The target is biotin--[acetyl-CoA-carboxylase] ligase from Bacteroidales.

Target sequence: MRIEWLDECVSTNTQVTEYPLSEEGVIVAARCQTGGRGQKGNSWEAQPGKNLTFSAMWKPRGIAAREQFSISEAVALAVVDFLEDAGINAKVKWPNDIYVDDRKICGILIEHSVMGTEISRTIAGVGINVNQREFLSGAPNPVSMASIAGTEFTTERLLEDFEMKLRRRLSQISGSEGRIMIHDEFQSRMWRFDGSAYPFRVRESGESYPGIVRGVEPMGFLHVENADTGETCRYAFKEVEFLISGGI

Starting minibinder sequence: RKVIAEENLPGGIFLRIYDNGEAELELANGSRLIEVMPDEESKELTEEQIERRKNEVRKFVKEIIEEE

Computed backbone of the complex, before any changes:
Amino acid sequence: MRIEWLDECVSTNTQVTEYPLSEEGVIVAARCQTGGRGQKGNSWEAQPGKNLTFSAMWKPRGIAAREQFSISEAVALAVVDFLEDAGINAKVKWPNDIYVDDRKICGILIEHSVMGTEISRTIAGVGINVNQREFLSGAPNPVSMASIAGTEFTTERLLEDFEMKLRRRLSQISGSEGRIMIHDEFQSRMWRFDGSAYPFRVRESGESYPGIVRGVEPMGFLHVENADTGETCRYAFKEVEFLISGGI
Amino acid sequence: RKVIAEENLPGGIFLRIYDNGEAELELANGSRLIEVMPDEESKELTEEQIERRKNEVRKFVKEIIEEE
């Protein structure tokens, strides 16, 4: 993919659409995210070059809309691969967050456009905590690469490394066999998928229970066994919460 | 743009329709399908037009989600 660096932008997801759509793709990275920002506070909250904030846009080849979760899996595994090369063992908190232990290091947001029944454009927005060591926002459990590794990183070189991992993972999902392999690998890297029970909350009822992750469907539904009843429940993303640290 | 209709659909899908006639689907894994079957121009949709748009999107969802 072509990599384009900007000193500032409001949203990389919006800015990336100013580039031509291609199968090769483009990554737009911002050194400073403004988000409709004022200038006075940004030097201490979001220092330029501290983290990776970027959007990748490409035209997927031959992927049906019903196969869209394979793209999410490929992007998540590309982040995991990238972190492993940096000596950081990460897991995927279903569906699109990347954790080290119980701490969030990366978030992923994916949008697709469709033409007929096929995906015509994907935009993957990615935020990776790189060199930031103090987190003043109310974000739960953040961590950075520098905090784990004990050293600082060059964000531009890291983005080049990530681009190679992304390109490799995207090449794997172009065929059905590769999508099956990616799905199996995604499940093997899922956070809290270790046979133990952990607290979950059903959003609609507010009920909490000890749940055992049993897998994820190819379409992205999470399977959780209730350890109290033995029944397996099937969840979309907004139907369930993983409870961390303060969960009862 | 402003949301004018919302609906939970089968398959863990959440539909939003905007006042410009655009539809957006939030999928089971939280990814979004955007610009689904955009209307050419629509400043104000009638209740009948909103329901027609919903039915078009329901048909589209059935085609992309259901196995043949």

All structures and outcomes here are computed predictions, untested by experiment.

## Round 1

The binder swaps are G to A at position 12, E to K at 26, L to I at 33 and I to V at 64. G12 and E26 graze the target, L33 rests on target H112 and V114, and I64 on target A65 and T117. What happens to predicted binding strength?

Result: It decreases, and the starting design remains the current lead. Binder K26 sits near target K238, and V64 makes only light contact. Charge repulsion and lost packing are both plausible causes.

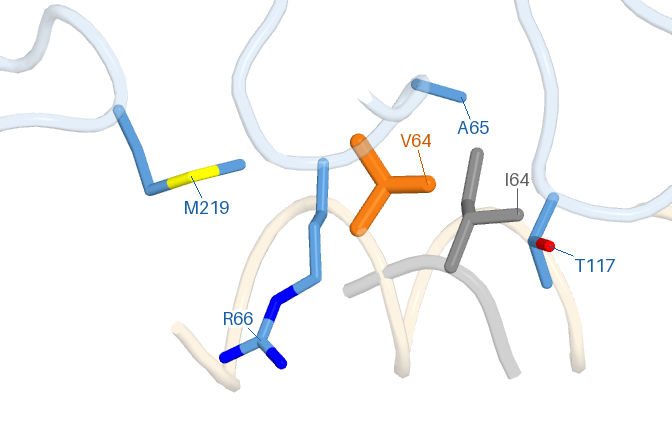
I to V at position 64 (old side chain gray, new orange) near target A65, R66 and T117 (blue). Only one of the repeated predictions is pictured each time, with dashes for its possible hydrogen bonds; the discussion ignores those that don't recur across predictions.

## Round 2

Binder A28 lies against target F221 and A236 and shares a backbone hydrogen bond with F237; binder S31 hydrogen-bonds to target S72. Do A to L at position 28 and S to A at 31 compromise predicted binding?

Result: Yes, severely. The binder cannot be placed reliably, so contacts offer no explanation. Losing the hydroxyl at 31 may matter, but neither swap is isolated.

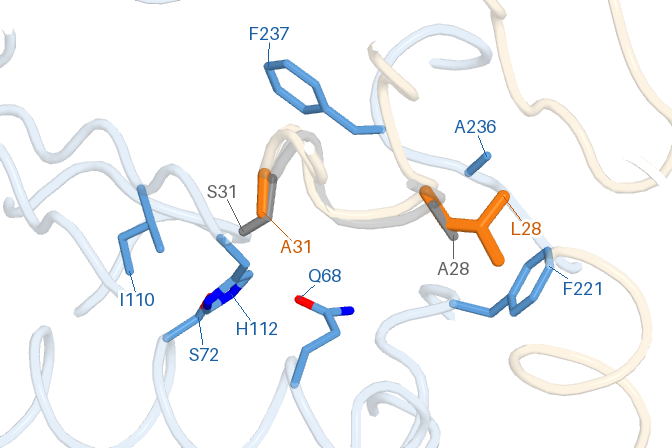
A to L at position 28 and S to A at 31, with target S72, F221 and A236.

## Round 3

Binder loop residue N29 hydrogen-bonds to target Q68 and S72 and touches F69. Does N to E at position 29 tighten or loosen the modelled complex?

Result: It loosens it greatly. E29 keeps the Q68 bond, loses the S72 bond and meets target F69, P95 and G220. This partly nonpolar site probably disfavors a longer, charged side chain.

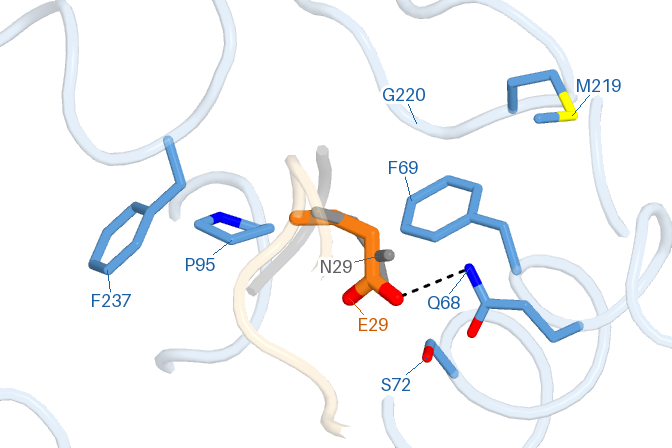
N to E at position 29, with target Q68, F69 and S72.

## Round 4

The swaps are A to M at position 28, I to V at 34, F to W at 60 and I to L at 64. On the target, the old residues contact F221, E111, V114 and A65 respectively, among others. Does this set help or harm predicted binding?

Result: Neither, really, so the current lead stays. M28 adds target M219 and G220, and W60 hydrogen-bonds to target G116's backbone, without evident net benefit.

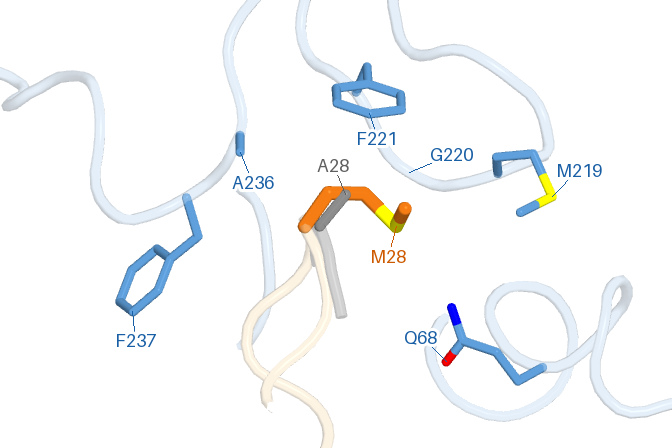
A to M at position 28, with target M219, G220 and F221.

## Round 5

S31, on the binder's fourth strand, hydrogen-bonds to target S72. Is S to T at position 31 predicted to gain affinity?

Result: No, computed affinity is about the same, and the swap is dropped. T31 adds contact with target I110 and H112 and keeps the S72 bond, suggesting that either small hydroxyl residue serves.

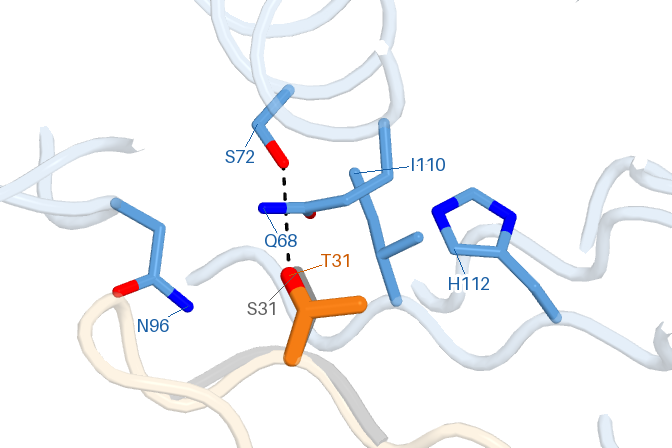
S to T at position 31, with target S72, I110 and H112.

## Round 6

Binder N29 bonds to target Q68 and S72, while F60, on the binder's helix, leans on target V114. How would N to Y at position 29 and F to L at 60 change modelled engagement?

Result: They weaken it greatly. Y29 reaches target M219 and G220, L60 meets target T117, and the binder shifts, losing packing against target Q68, H112 and F221. The bulky tyrosine may push the loop out of place.

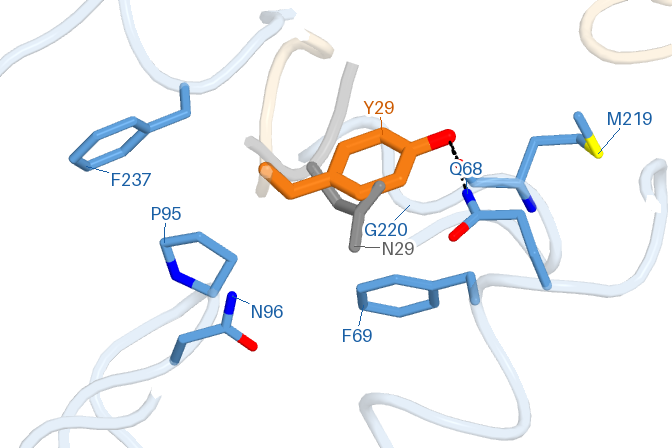
N to Y at position 29, with target F69, M219 and G220.

## Round 7

Binder A28 contacts target F221, A236 and F237, and binder F60 contacts target V114. How do A to H at position 28 and F to L at 60 affect predicted binding strength?

Result: It increases, and both swaps enter the current lead. H28 keeps alanine's contacts, adds target M219 and G220, and hydrogen-bonds to M219's backbone. Binder N29 also bonds there, leaving target Q68 and S72, while L60 only skims the surface. Histidine's polar ring may suit this backbone, though neither swap is tested alone.

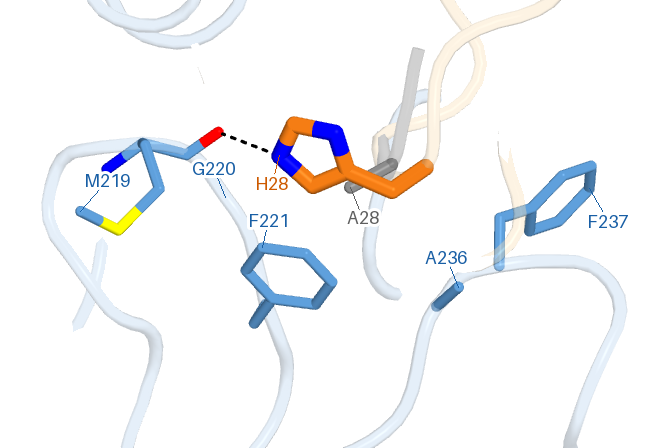
A to H at position 28, with target M219, G220 and F221.

## Round 8

The swaps are E to D at position 35, P to F at 38, L to D at 60 and E to S at 63. All four old residues merely brush the target, mainly along V114 to T117. Is predicted binding compromised?

Result: Yes, badly, and no dependable placement emerges. Aspartate at 60 may be costly beside nonpolar target A65 and V114, or may destabilize the binder's helix.

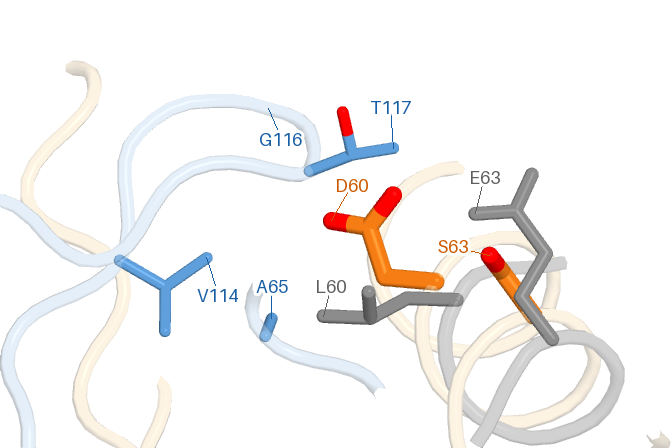
E to S at position 63 and L to D at 60, with target A65, V114 and T117.

## Round 9

Binder R32 pairs its backbone with target I110 and H112 and lies against E111. Does R to Q at position 32 tighten or loosen the modelled complex?

Result: It loosens it sharply. The backbone bonds survive, but the E111 contact disappears. Arginine's reach and positive charge probably complement that acidic residue in a way glutamine cannot.

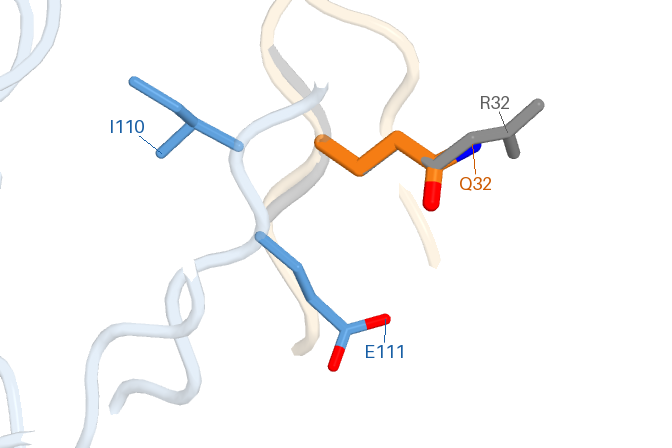
R to Q at position 32, with target I110 and E111.

## Round 10

The swaps are H to M at position 28, G to W at 30, R to Y at 32 and I to G at 65. H28 and I65 touch target F221, G30 grazes target P95, and R32 meets target E111. Do the swaps help or harm predicted binding?

Result: They harm it greatly, leaving the binder's position uncertain. Methionine is tolerated in round 4, so likelier causes are crowding at 30, lost charge at 32 or glycine loosening the helix.

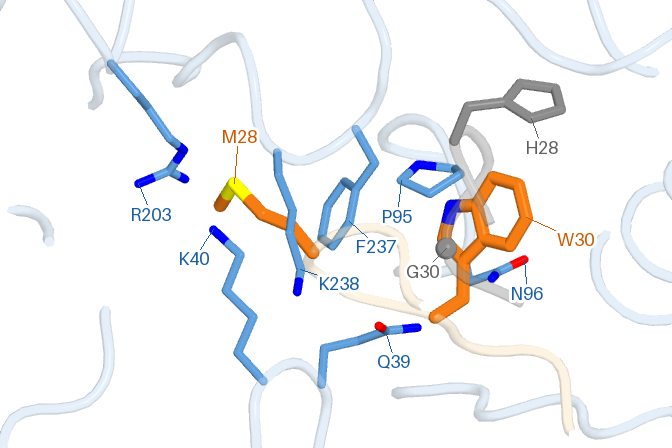
H to M at position 28 and G to W at 30, overlaid on the earlier design's pose, with target P95, N96 and F237.

## Round 11

V36, on the binder's fourth strand, shares a backbone hydrogen bond with target V114. Is V to H at position 36 expected to gain affinity?

Result: Yes, predicted affinity improves, and H36 joins the current lead. It loses that bond and only brushes target S113 and V114, so the contacts do not explain the gain.

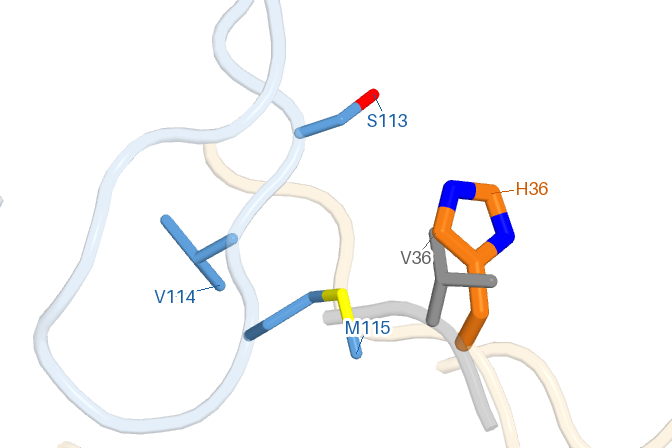
V to H at position 36, with target S113, V114 and M115.

## Round 12

Binder loop residue G11 grazes target F221 and A236, and binder S31 bonds to target S72. How would G to Y at position 11 and S to T at 31 change modelled engagement?

Result: They leave it essentially unchanged and are set aside. Y11 settles against target F221, and T31 adds target I110. Binder N29 trades target M219 and G220 for a bond to Q68, so gains and losses may cancel.

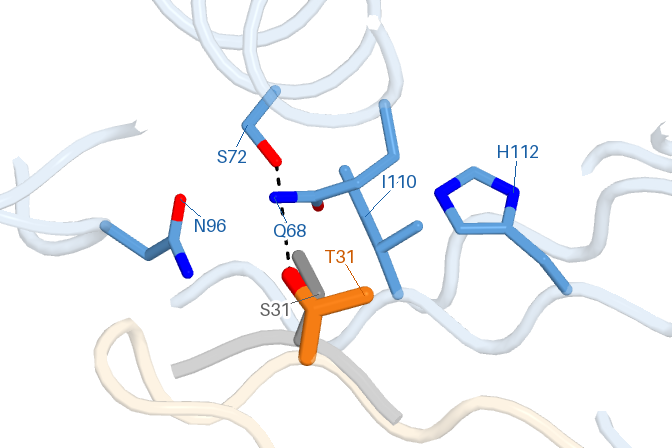
S to T at position 31, with target S72 and I110.

## Round 13

The swaps are L to F at position 27, S to T at 31, E to Y at 35 and I to R at 64. The first three old residues contact target Q68, S72 and V114 respectively; I64 rests on target A65 and R66. What is the impact on predicted binding strength?

Result: It decreases steeply. F27 and R64 make little contact, T31 loses S72, and binder links to target K238 and M219 break. The ring at 27 may fit poorly, and arginine may be unwelcome near positive R66.

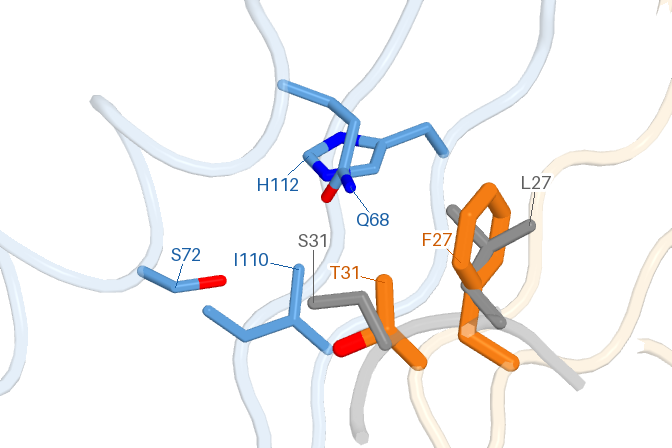
S to T at position 31 and L to F at 27, with target Q68, S72 and I110.

## Round 14

Binder H28 bonds to the backbone of target M219, and binder I64 sits against target A65 and R66. Do H to Y at position 28 and I to V at 64 compromise predicted binding?

Result: Yes, they do. Y28 reproduces histidine's contacts, while V64 loses R66. Valine also features in round 1's decline, hinting that it is too short, though it is never isolated.

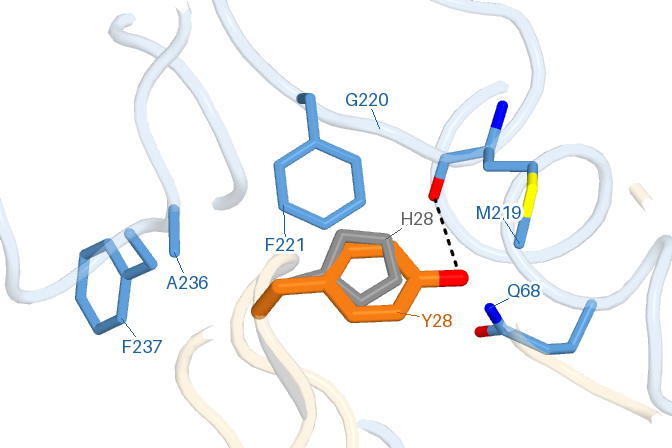
H to Y at position 28, with target M219, F221 and F237.

## Round 15

The swaps are G to Y at position 11, S to T at 31, E to V at 35 and V to L at 57. G11 skims target F221, S31 bonds to target S72, E35 touches target V114, and helix residue V57 has no lasting target contact. Does the modelled complex tighten or loosen?

Result: It tightens, and all four swaps enter the current lead. Y11 meets F221 and hydrogen-bonds to target R234, while T31 exchanges S72 for target I110. That pair is neutral in round 12, so V35, L57 or both seem necessary. Their slight or absent target contacts do not reveal why.

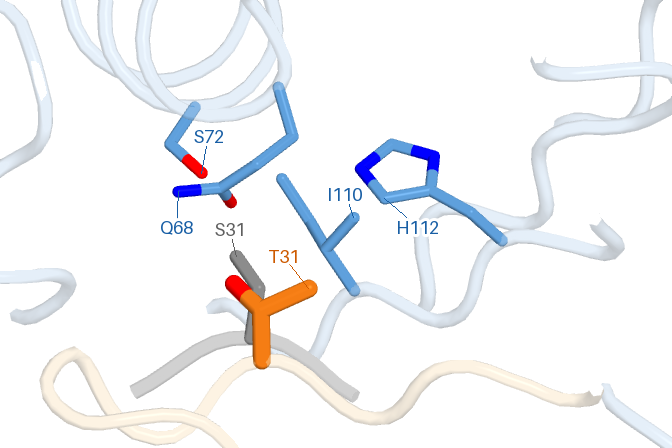
S to T at position 31, beside target S72, I110 and H112.

## Round 16

The swaps are Y to A at position 11, L to Y at 27, R to Q at 32 and H to Y at 36. Y11 engages target F221 and R234, L27 touches target Q68, R32 forms a salt bridge with target E111, and H36 pairs with target V114. Do they help or harm predicted binding?

Result: They harm it severely, and no trustworthy complex emerges. Glutamine at 32 is damaging alone in round 9 and probably contributes here.

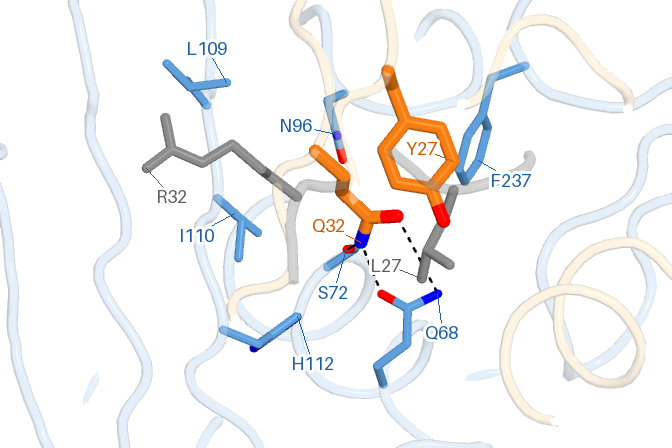
R to Q at position 32 and L to Y at 27, with target Q68, I110 and H112.

## What the predictions favor

The best design comes from round 15 and is predicted to bind far better than the start. It carries Y11, H28, T31, V35, H36, L57 and L60.

Final sequence: RKVIAEENLPYGIFLRIYDNGEAELELHNGTRLIVHMPDEESKELTEEQIERRKNELRKLVKEIIEEE

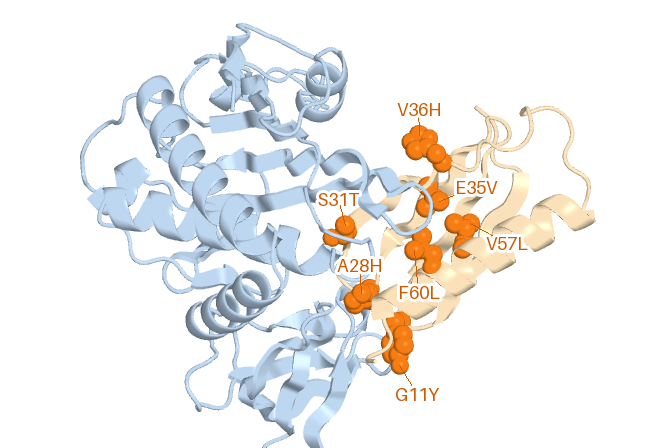
The final complex, with the target pale blue, the binder pale orange and changed side chains as orange spheres.

The predictions favor a binder strand, positions 32 to 36, whose backbone pairs with target I110, H112 and V114. It carries arginine at 32 facing target E111, aliphatic residues at 33 and 34, and histidine at 36.

Before that strand, they favor histidine at 28 against target M219 and F221, asparagine at 29 beside target Q68 and F69, and serine or threonine at 31. On evidence from combined swaps only, they also favor glutamate at 26 near target K238, leucine at 27 against target Q68, and isoleucine at 64 against target A65 and R66.

The clearest things to avoid are glutamate at 29 and glutamine at 32. Aromatic bulk at 27, 29 or 30, positive charge at 26 or 64, valine at 64 and aspartate at 60 are also suspect.